# Side-chain swaps in a minibinder against pig salivary lipocalin

Target, salivary lipocalin from the pig family (Suidae): MKLLLLLCLGLTLASSHKEAGQDVVTSNFDASKIAGEWYSILLASDAKENIEENGSMRVFVEHIRVLDNSSLAFKFQRKVNGECTDFYAVCDKVGDGVYTVAYYGENKFRLLEVNYSDYVILHLVNVNGDKTFQLMEFYGRKPDVEPKLKDKFVEICQQYGIIKENIIDLTKIDRCFQLRGSGGVQESSAE

Starting binder: QTEEEKERQAKIAQLKDDIQLLKIPIAQMEKYKEIDEKTKKKQLRKLRRLLKKTEKQLAELEAQQ

Structure prediction before any mutation:
């Protein structure tokens, strides 16, 4: 209980620190503008093993759909036994910019910053039995972003207690690009 | 326990996880209506080949006791 209260207080302080000049999702969030193509740019965690090679959270987003029930449908890739593999996940809405999904435990994530035409930063807490960890993800509309935005991501991670050494620049690794657009799922498809 | 045996056990654990993980996209291909039938068939063939390869690798490592 006390640890969870401290985490909530830390998130509150981080939100207050970030409100000036940043799109912290609190109200007026338009999920329909999140839909479409995205690229995983940066990945960070306070449990480094989950984002290393073969880690459960070392995933590469391809695109997001908004479903009629307000859920987000993700298409992403992950390497399995050395081979790039397509995955799908449906994330249930529990608030403006706040979603849950079952994936190696229970995950709750919040869209911390949203620039609909450029990038998204999200913070996720995973709970799996007695274990918990944080994950921070940076998505871009393009396959890479300018260094200034990467520096911003590092600063945000550090505010959440994630050290710089636990941040991975995914633009320097194989992100399974050869699979993009091949899974039969199309943005805005009415099919 | 030797460094070699630690590496073998870690690989066995990873292959077991990979096998369970591969069941997810196989089920997704059978379930999702957005994915056309040609893509489903092609992806299922690829996934089942990878599953079979992974199972063979696991069996080979487990037999090395």
């Amino acid at each position: 209980m006390k640890l969870l209260l401290l985490l909530c207080l830390g998130l509150t302080l981080a939100s207050s620190h970030k409100e000036a000049g940043q799109d912290v999702v609190t109200s007026n969030f338009d999920a329909s503008k999140i839909a479409g193509e995205w690229y995983s740019i940066l990945l960070a965690s306070d449990a480094k093993e989950n984002i290393e090679e073969n880690g459960s959270m070392r995933v590469f987003v391809e695109h997001i759909r908004v479903l009629d029930n307000s859920s987000l449908a993700f298409k992403f890739q992950r390497k399995v036994n050395g081979e790039c593999t397509d995955f799908y996940a449906v994330c249930d809405k529990v608030g403006d910019g706040v979603y849950t999904v079952a994936y190696y435990g229970e995950n709750k994530f919040r869209l911390l910053e949203v620039n609909y035409s450029d990038y998204v930063i999200l913070h996720l807490v995973n709970v799996n039995g007695d274990k918990t960890f944080q994950l921070m993800e940076f998505y871009g509309r393009k396959p890479d972003v300018e260094p200034k935005l990467k520096d911003k991501f590092v600063e945000i991670c550090q505010q959440y207690g994630i050290i710089k050494e636990n941040i991975i620049d995914l633009t320097k690794i194989d992100r399974c690009f050869q699979l993009r657009g091949s899974g039969g799922v199309q943005e805005s498809s009415a099919e | 326990q030797t460094e070699e045996e630690k590496e073998r056990q870690a690989k066995i654990a990873q292959l077991k996880d990979d096998i369970q993980l591969l069941k997810i996209p196989i089920a997704q291909m059978e379930k999702y209506k957005e994915i056309d039938e040609k893509t489903k068939k092609k992806q299922l063939r690829k996934l089942r080949r990878l599953l079979k390869k992974t199972e063979k690798q696991l069996a080979e490592l487990e037999a090395q006791q």

All structures and binding effects here were computed rather than measured, and the predictions may be mistaken.

## Round 1: aspartate 18 to tyrosine, lysine 53 to arginine

Asp18, on the binder's first helix, lay against target Val80 and Asn81 and hydrogen-bonded to the Asn81 backbone. Lys53, on the second helix, formed a salt bridge with target Glu83.

Relative to the starting design, the pair seemed to strongly disfavor complex formation. No reliable pose emerged. Arginine kept the positive charge, so the bulky tyrosine was the likelier culprit, though neither swap was tested alone.

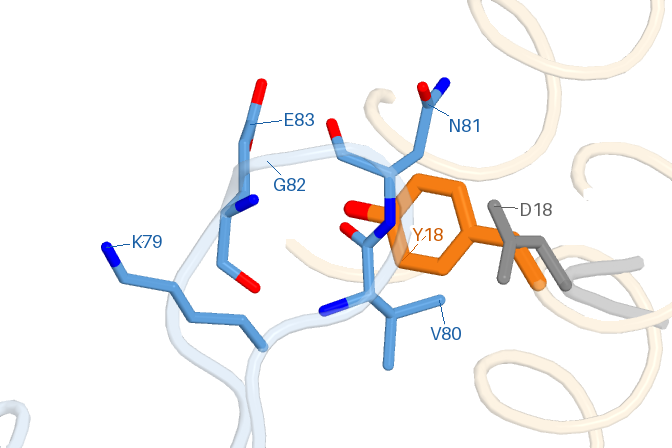
Aspartate 18 to tyrosine near target Val80 and Asn81, with the old side chain gray, the new one orange and target residues blue. Here and below, any dashes link polar atoms that lie close in one sampled model; the discussion ignores those that don't recur across predictions.

## Round 2: methionine 29 to phenylalanine, isoleucine 35 to phenylalanine

The binder's Met29, on the first helix, grazed target Tyr88, while Ile35, in the loop between the helices, rested against it.

The interface afterward was plausibly far less stable, and the binder could not be placed with confidence. Two rigid rings may have overcrowded the space around Tyr88.

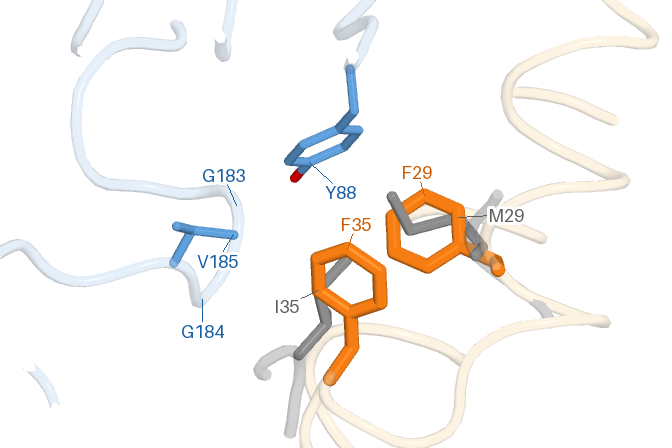
Methionine 29 and isoleucine 35, each to phenylalanine, with target Tyr88.

## Round 3: aspartate 18 to glycine, leucine 22 to histidine

Binder Asp18 held the backbone of target Asn81, and Leu22, a helical turn along, covered target Val80.

This was likely a major setback, with no dependable pose. Glycine gave up the hydrogen-bonding side chain and tends to loosen helices, while histidine was probably a poor partner for a nonpolar valine.

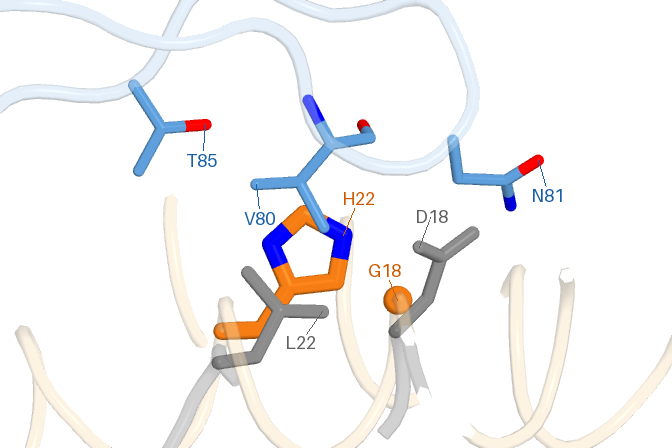
Aspartate 18 to glycine and leucine 22 to histidine, with target Val80, Asn81 and Thr85.

## Round 4: lysine 11 to arginine, lysine 42 to arginine

Neither lysine, one on each binder helix, made a lasting contact with the target.

The swaps seemed to favor complex formation, and this design became the template for further changes. Arg11 hydrogen-bonded to target Asn81, while Arg42 still found no steady partner. The pose also shifted: binder Tyr32 met target Val90, Glu34 met target Leu67 and Gln43 met target Asp86, while Gln28 lost its packing and hydrogen bond with target Tyr88. Arginine's longer reach at 11 may have helped, but its effect could not be separated from the other swap or the shift.

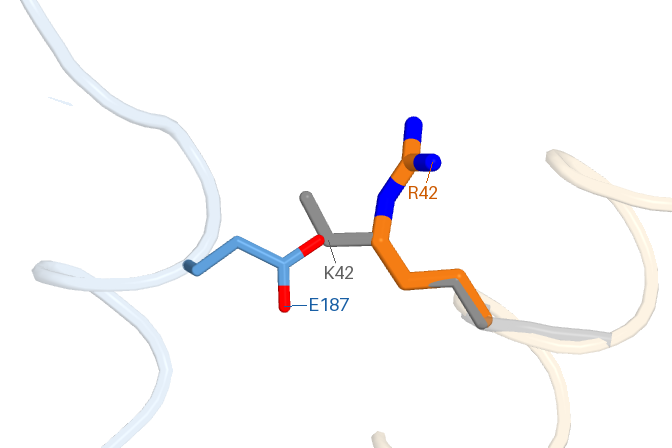
Lysine 42 to arginine, with target Glu187.

## Round 5: glutamine 14 to lysine, aspartate 18 to serine

On the binder's first helix, Gln14 leaned on target Asn54, and Asp18 sat against target Val80 and Asn81.

The resulting interface was plausibly less stable than the template's. Lys14 had no consistent contact, and Ser18 only brushed Val80 and Asn81. Serine was probably too short to keep the backbone hydrogen bond, though either loss could have mattered.

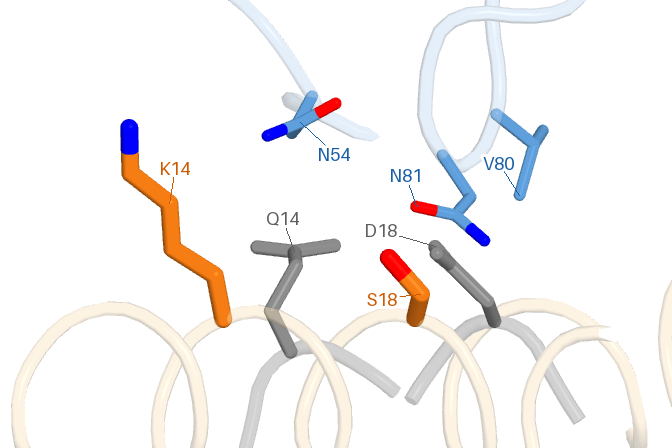
Glutamine 14 to lysine and aspartate 18 to serine, with target Asn54, Val80 and Asn81.

## Round 6: leucine 21 to arginine, lysine 53 to glutamate

Binder Leu21 nestled among target Arg78, Val80, Phe87 and Tyr104, and Lys53 paired with target Glu83.

These swaps were likely a severe setback, leaving no trustworthy pose. Both invited charge repulsion: arginine entered a largely nonpolar patch beside Arg78, and glutamate would have faced Glu83.

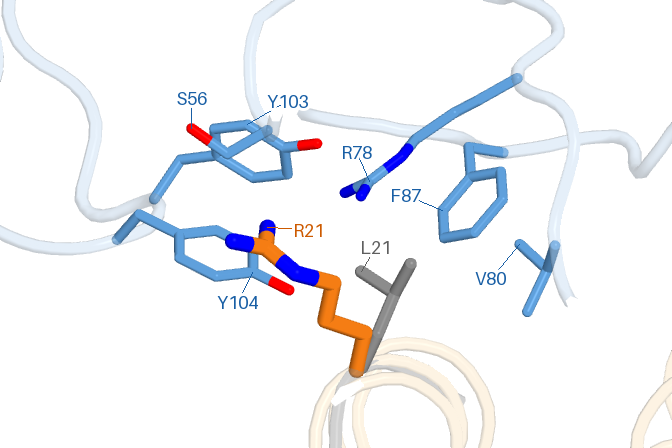
Leucine 21 to arginine, with target Arg78, Val80, Phe87 and Tyr104.

## Round 7: aspartate 18 to asparagine, leucine 21 to arginine

Binder Asp18 and Leu21 both touched target Val80, with the aspartate extending to target Asn81 and the leucine to Arg78, Phe87 and Tyr104.

Against the template, the pair seemed to disfavor complex formation heavily. The binder moved, Asn18 had no stable contact, Arg21 kept only Tyr104, and binder Thr54 lost its hydrogen bond to Asn81. The patch probably could not accommodate a charge at 21, which left asparagine's own effect unclear.

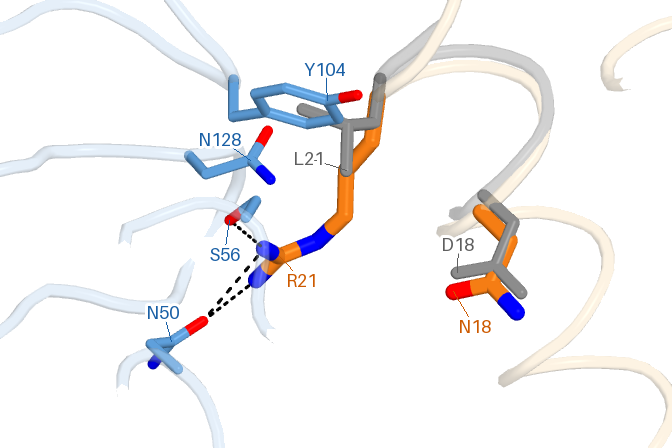
Aspartate 18 to asparagine and leucine 21 to arginine, with target Ser56 and Tyr104.

## Round 8: glutamine 14 to asparagine, leucine 22 to phenylalanine

The binder's Gln14 touched target Asn54, and its Leu22 lay on target Val80.

The interface was plausibly much less stable, and the prediction settled on no clear pose. Asparagine may have fallen short of Asn54, or phenylalanine may have been too large beside Val80.

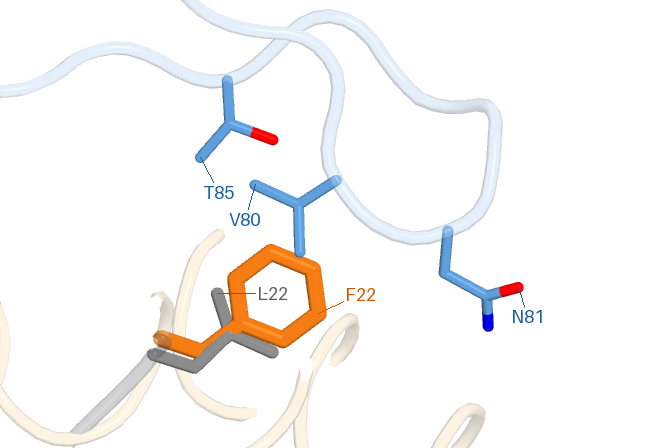
Leucine 22 to phenylalanine, with target Val80, Asn81 and Thr85.

## Round 9: leucine 21 to tyrosine, arginine 49 to asparagine

Binder Leu21 occupied the patch around target Phe87, while Arg49, on the second helix, only skimmed target Glu83.

The combination was likely a large step backward, with no credible pose. Tyrosine's hydroxyl may have been hard to bury, and asparagine both removed a positive charge near Glu83 and suited a helix less well.

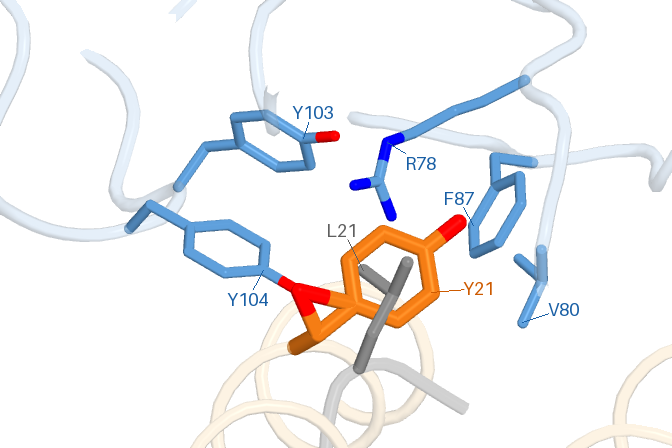
Leucine 21 to tyrosine, with target Val80, Phe87, Tyr103 and Tyr104.

## Round 10: aspartate 18 to histidine, glutamine 28 to tryptophan

Binder Asp18 bonded to the backbone of target Asn81. Gln28, farther along the first helix, now made only glancing contact with target Tyr88.

Compared with the template, these swaps seemed to weigh heavily against complex formation, and the pose became uncertain. Histidine probably could not mimic the compact carboxylate, and tryptophan's bulk may have added to the trouble.

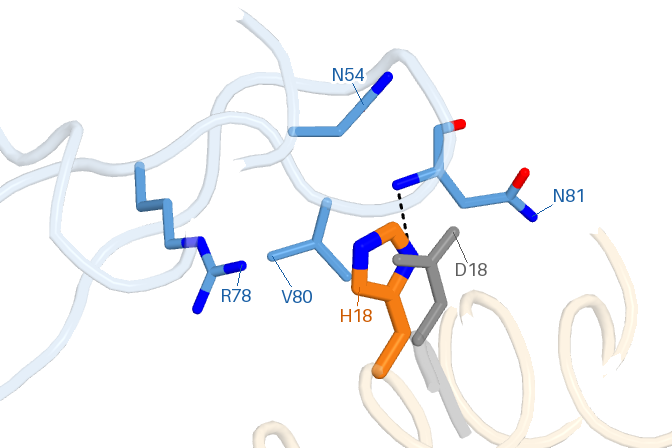
Aspartate 18 to histidine, with target Asn54, Arg78, Val80 and Asn81.

## Round 11: proline 25 to tyrosine, isoleucine 35 to valine

Pro25, within the binder's first helix, lay against target Phe87, and Ile35 in the loop lay against target Tyr88.

The new interface was plausibly far more stable, and this design became the template, keeping both earlier arginines. Tyr25 retained the Phe87 contact and added a hydrogen bond to the Tyr88 backbone, while Val35 still met Tyr88. Tyrosine probably suited this strand by offering both a ring and a hydroxyl, and losing proline may have steadied the helix. Valine could also have contributed.

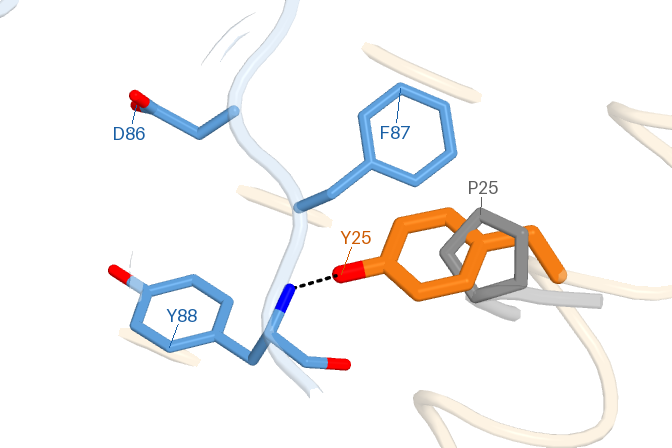
Proline 25 to tyrosine, with target Asp86, Phe87 and Tyr88.

## Round 12: leucine 21 to phenylalanine, tyrosine 32 to methionine

In the new template, binder Leu21 touched target Val80, Phe87 and Tyr104, and Tyr32 in the loop spanned target Tyr88, Ala89 and Val90.

The pair was likely a wash, and the template stayed. Phe21 kept the leucine's partners and added target Tyr103. Met32 held only Tyr88, though binder Glu34 picked up Val90. Gains and losses may have cancelled, and position 21 apparently tolerated a purely nonpolar ring.

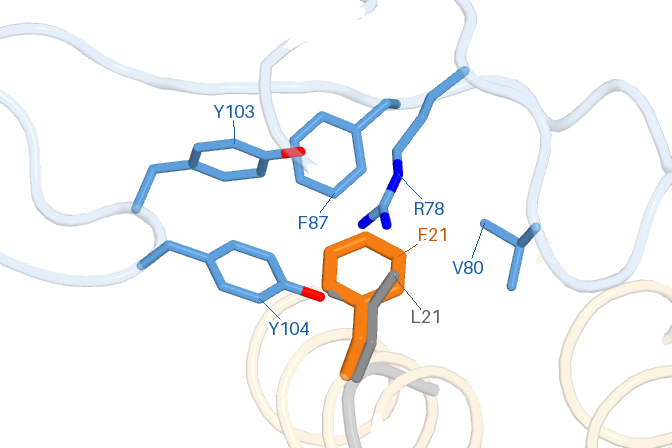
Leucine 21 to phenylalanine, with target Val80, Phe87, Tyr103 and Tyr104.

## Round 13: aspartate 18 to alanine, glutamine 57 to leucine

Binder Asp18 and Gln57 hydrogen-bonded to target Asn81 from the first and second helices, respectively.

Relative to the template, the swaps seemed to sharply disfavor complex formation, and no convincing pose remained. Neither new side chain could hydrogen-bond, which probably weakened the hold on that target loop from both sides.

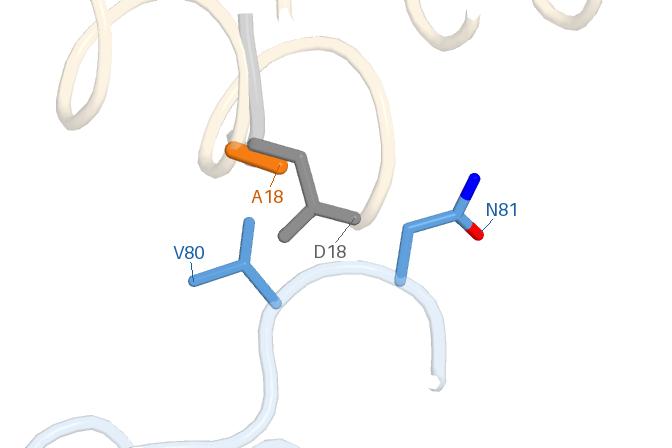
Aspartate 18 to alanine, with target Val80 and Asn81.

## Round 14: aspartate 18 to proline, arginine 49 to glutamine

Binder Asp18 still engaged target Val80 and Asn81, whereas Arg49 now had no regular partner.

The interface was plausibly far less stable, with the binder's placement unresolved. Proline was the more obvious suspect, since it removed the carboxylate and could kink the helix.

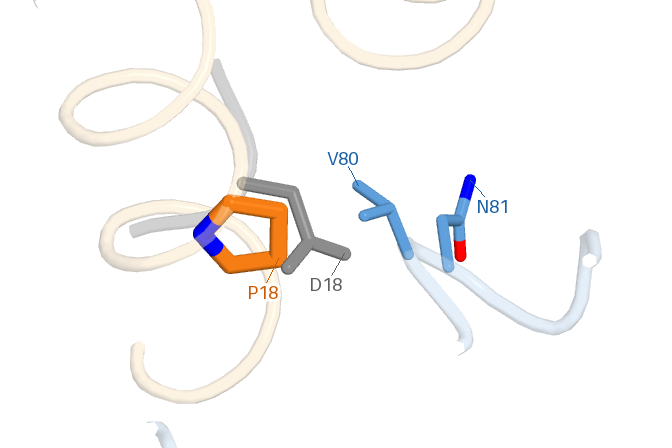
Aspartate 18 to proline, with target Val80 and Asn81.

## Round 15: leucine 22 to glutamine, threonine 54 to serine

Binder Leu22 covered target Val80, and Thr54, on the second helix, hydrogen-bonded to target Asn81.

This was likely another large setback, without a reliable pose. Serine kept a hydroxyl, so suspicion fell more on the polar glutamine beside Val80, although threonine's methyl may also have mattered.

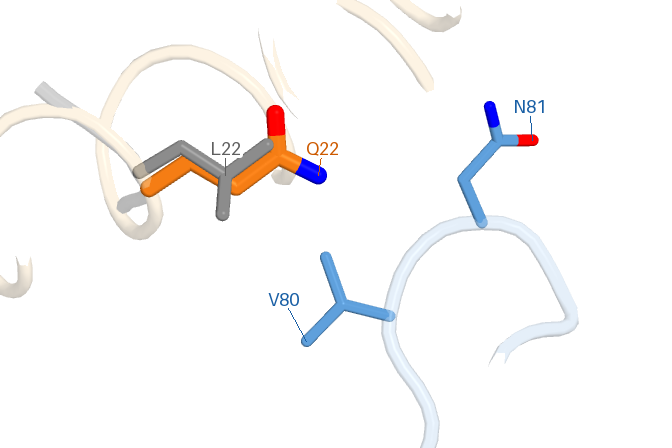
Leucine 22 to glutamine, with target Val80 and Asn81.

## Round 16: leucine 22 to phenylalanine, leucine 47 to glutamate

Binder Leu22 rested on target Val80, while Leu47, on the second helix, just reached target Thr85.

The pair seemed to leave complex formation much less favorable than for the template, and the pose was indeterminate. As in round 8, phenylalanine may have fitted badly. Glutamate also brought negative charge near target Asp86.

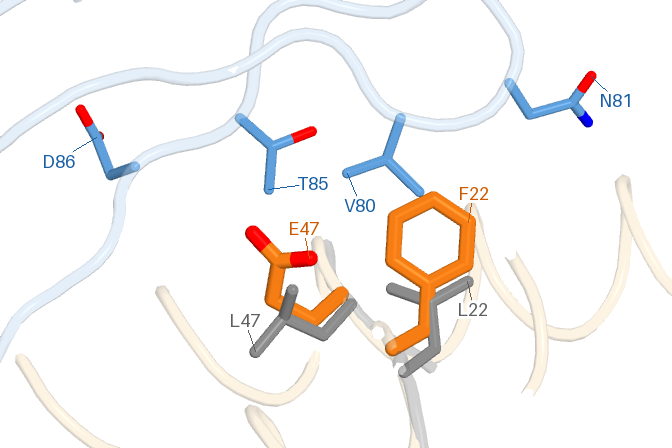
Leucine 22 to phenylalanine and leucine 47 to glutamate, with target Val80, Thr85 and Asp86.

## Round 17: valine 35 to isoleucine, lysine 46 to alanine

Val35 in the binder's loop touched target Tyr88, and Lys46, on the second helix, lightly brushed target Leu179.

The interface was plausibly less stable. The restored Ile35 still met Tyr88, and Ala46 made no lasting contact. These small contact changes did not readily explain the decline, and the paired swap kept it from proving that valine was preferred.

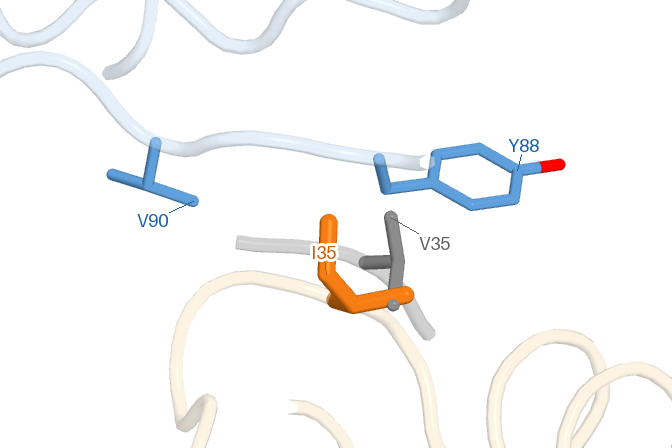
Valine 35 to isoleucine, with target Tyr88 and Val90.

## Round 18: aspartate 18 to proline, leucine 50 to tryptophan

Binder Asp18 gripped the backbone of target Asn81, and Leu50, on the second helix, lay against target Val80 and Glu83.

The swaps were likely a heavy setback, and no pose could be trusted. Proline may again have disrupted the helix, while tryptophan may have crowded the surface around Val80.

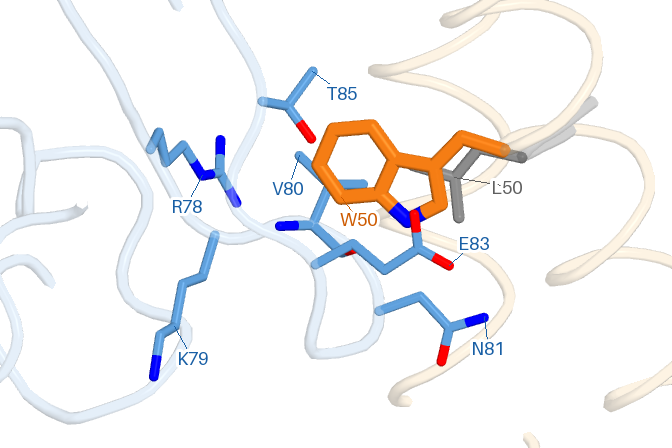
Leucine 50 to tryptophan, with target Arg78, Val80, Glu83 and Thr85.

## What this target wants from a binder

The best design came from round 11 and was predicted to bind far better than the start, with a confidently modelled interface. It carried lysine 11 to arginine, proline 25 to tyrosine, isoleucine 35 to valine and lysine 42 to arginine, although neither arginine held a steady contact in the final model.

Final binder: QTEEEKERQARIAQLKDDIQLLKIYIAQMEKYKEVDEKTKKRQLRKLRRLLKKTEKQLAELEAQQ

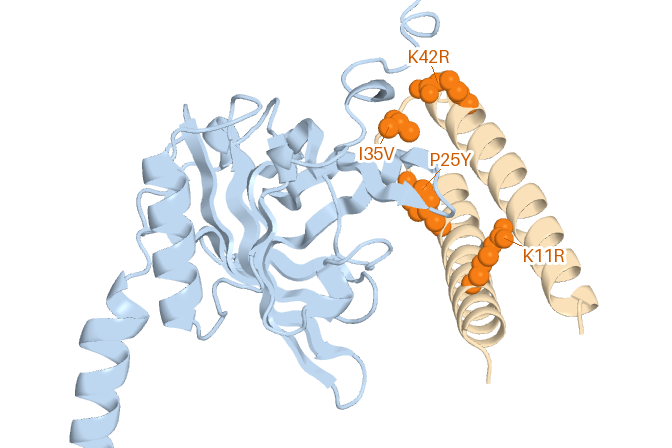
The whole final complex, with the target pale blue, the binder pale orange and the changed side chains as orange spheres.

The predictions favored nonpolar cover for target Val80 and Phe87: leucine at binder positions 22 and 50, and leucine or possibly phenylalanine at 21. Along the target strand from Phe87 to Val90, they favored Tyr25 for packing and a backbone hydrogen bond, supported by Met29, Tyr32 and a modest aliphatic side chain at 35.

They also favored polar partners for target Asn81, supplied by binder Asp18, Thr54 and Gln57, and a positive charge at 53 facing target Glu83. Around the edges, binder Gln14, Asp17, Glu34 and Gln43 met target Asn54, Tyr104, Arg65 and Asp86, respectively.

The predictions argued against replacing Asp18 or Leu22, putting charge or a hydroxyl at 21, and adding large rings at 29, 35 or 50. Because every swap came paired with another, these preferences remained inferences, best supported at positions 18, 21 and 22, which were probed most often.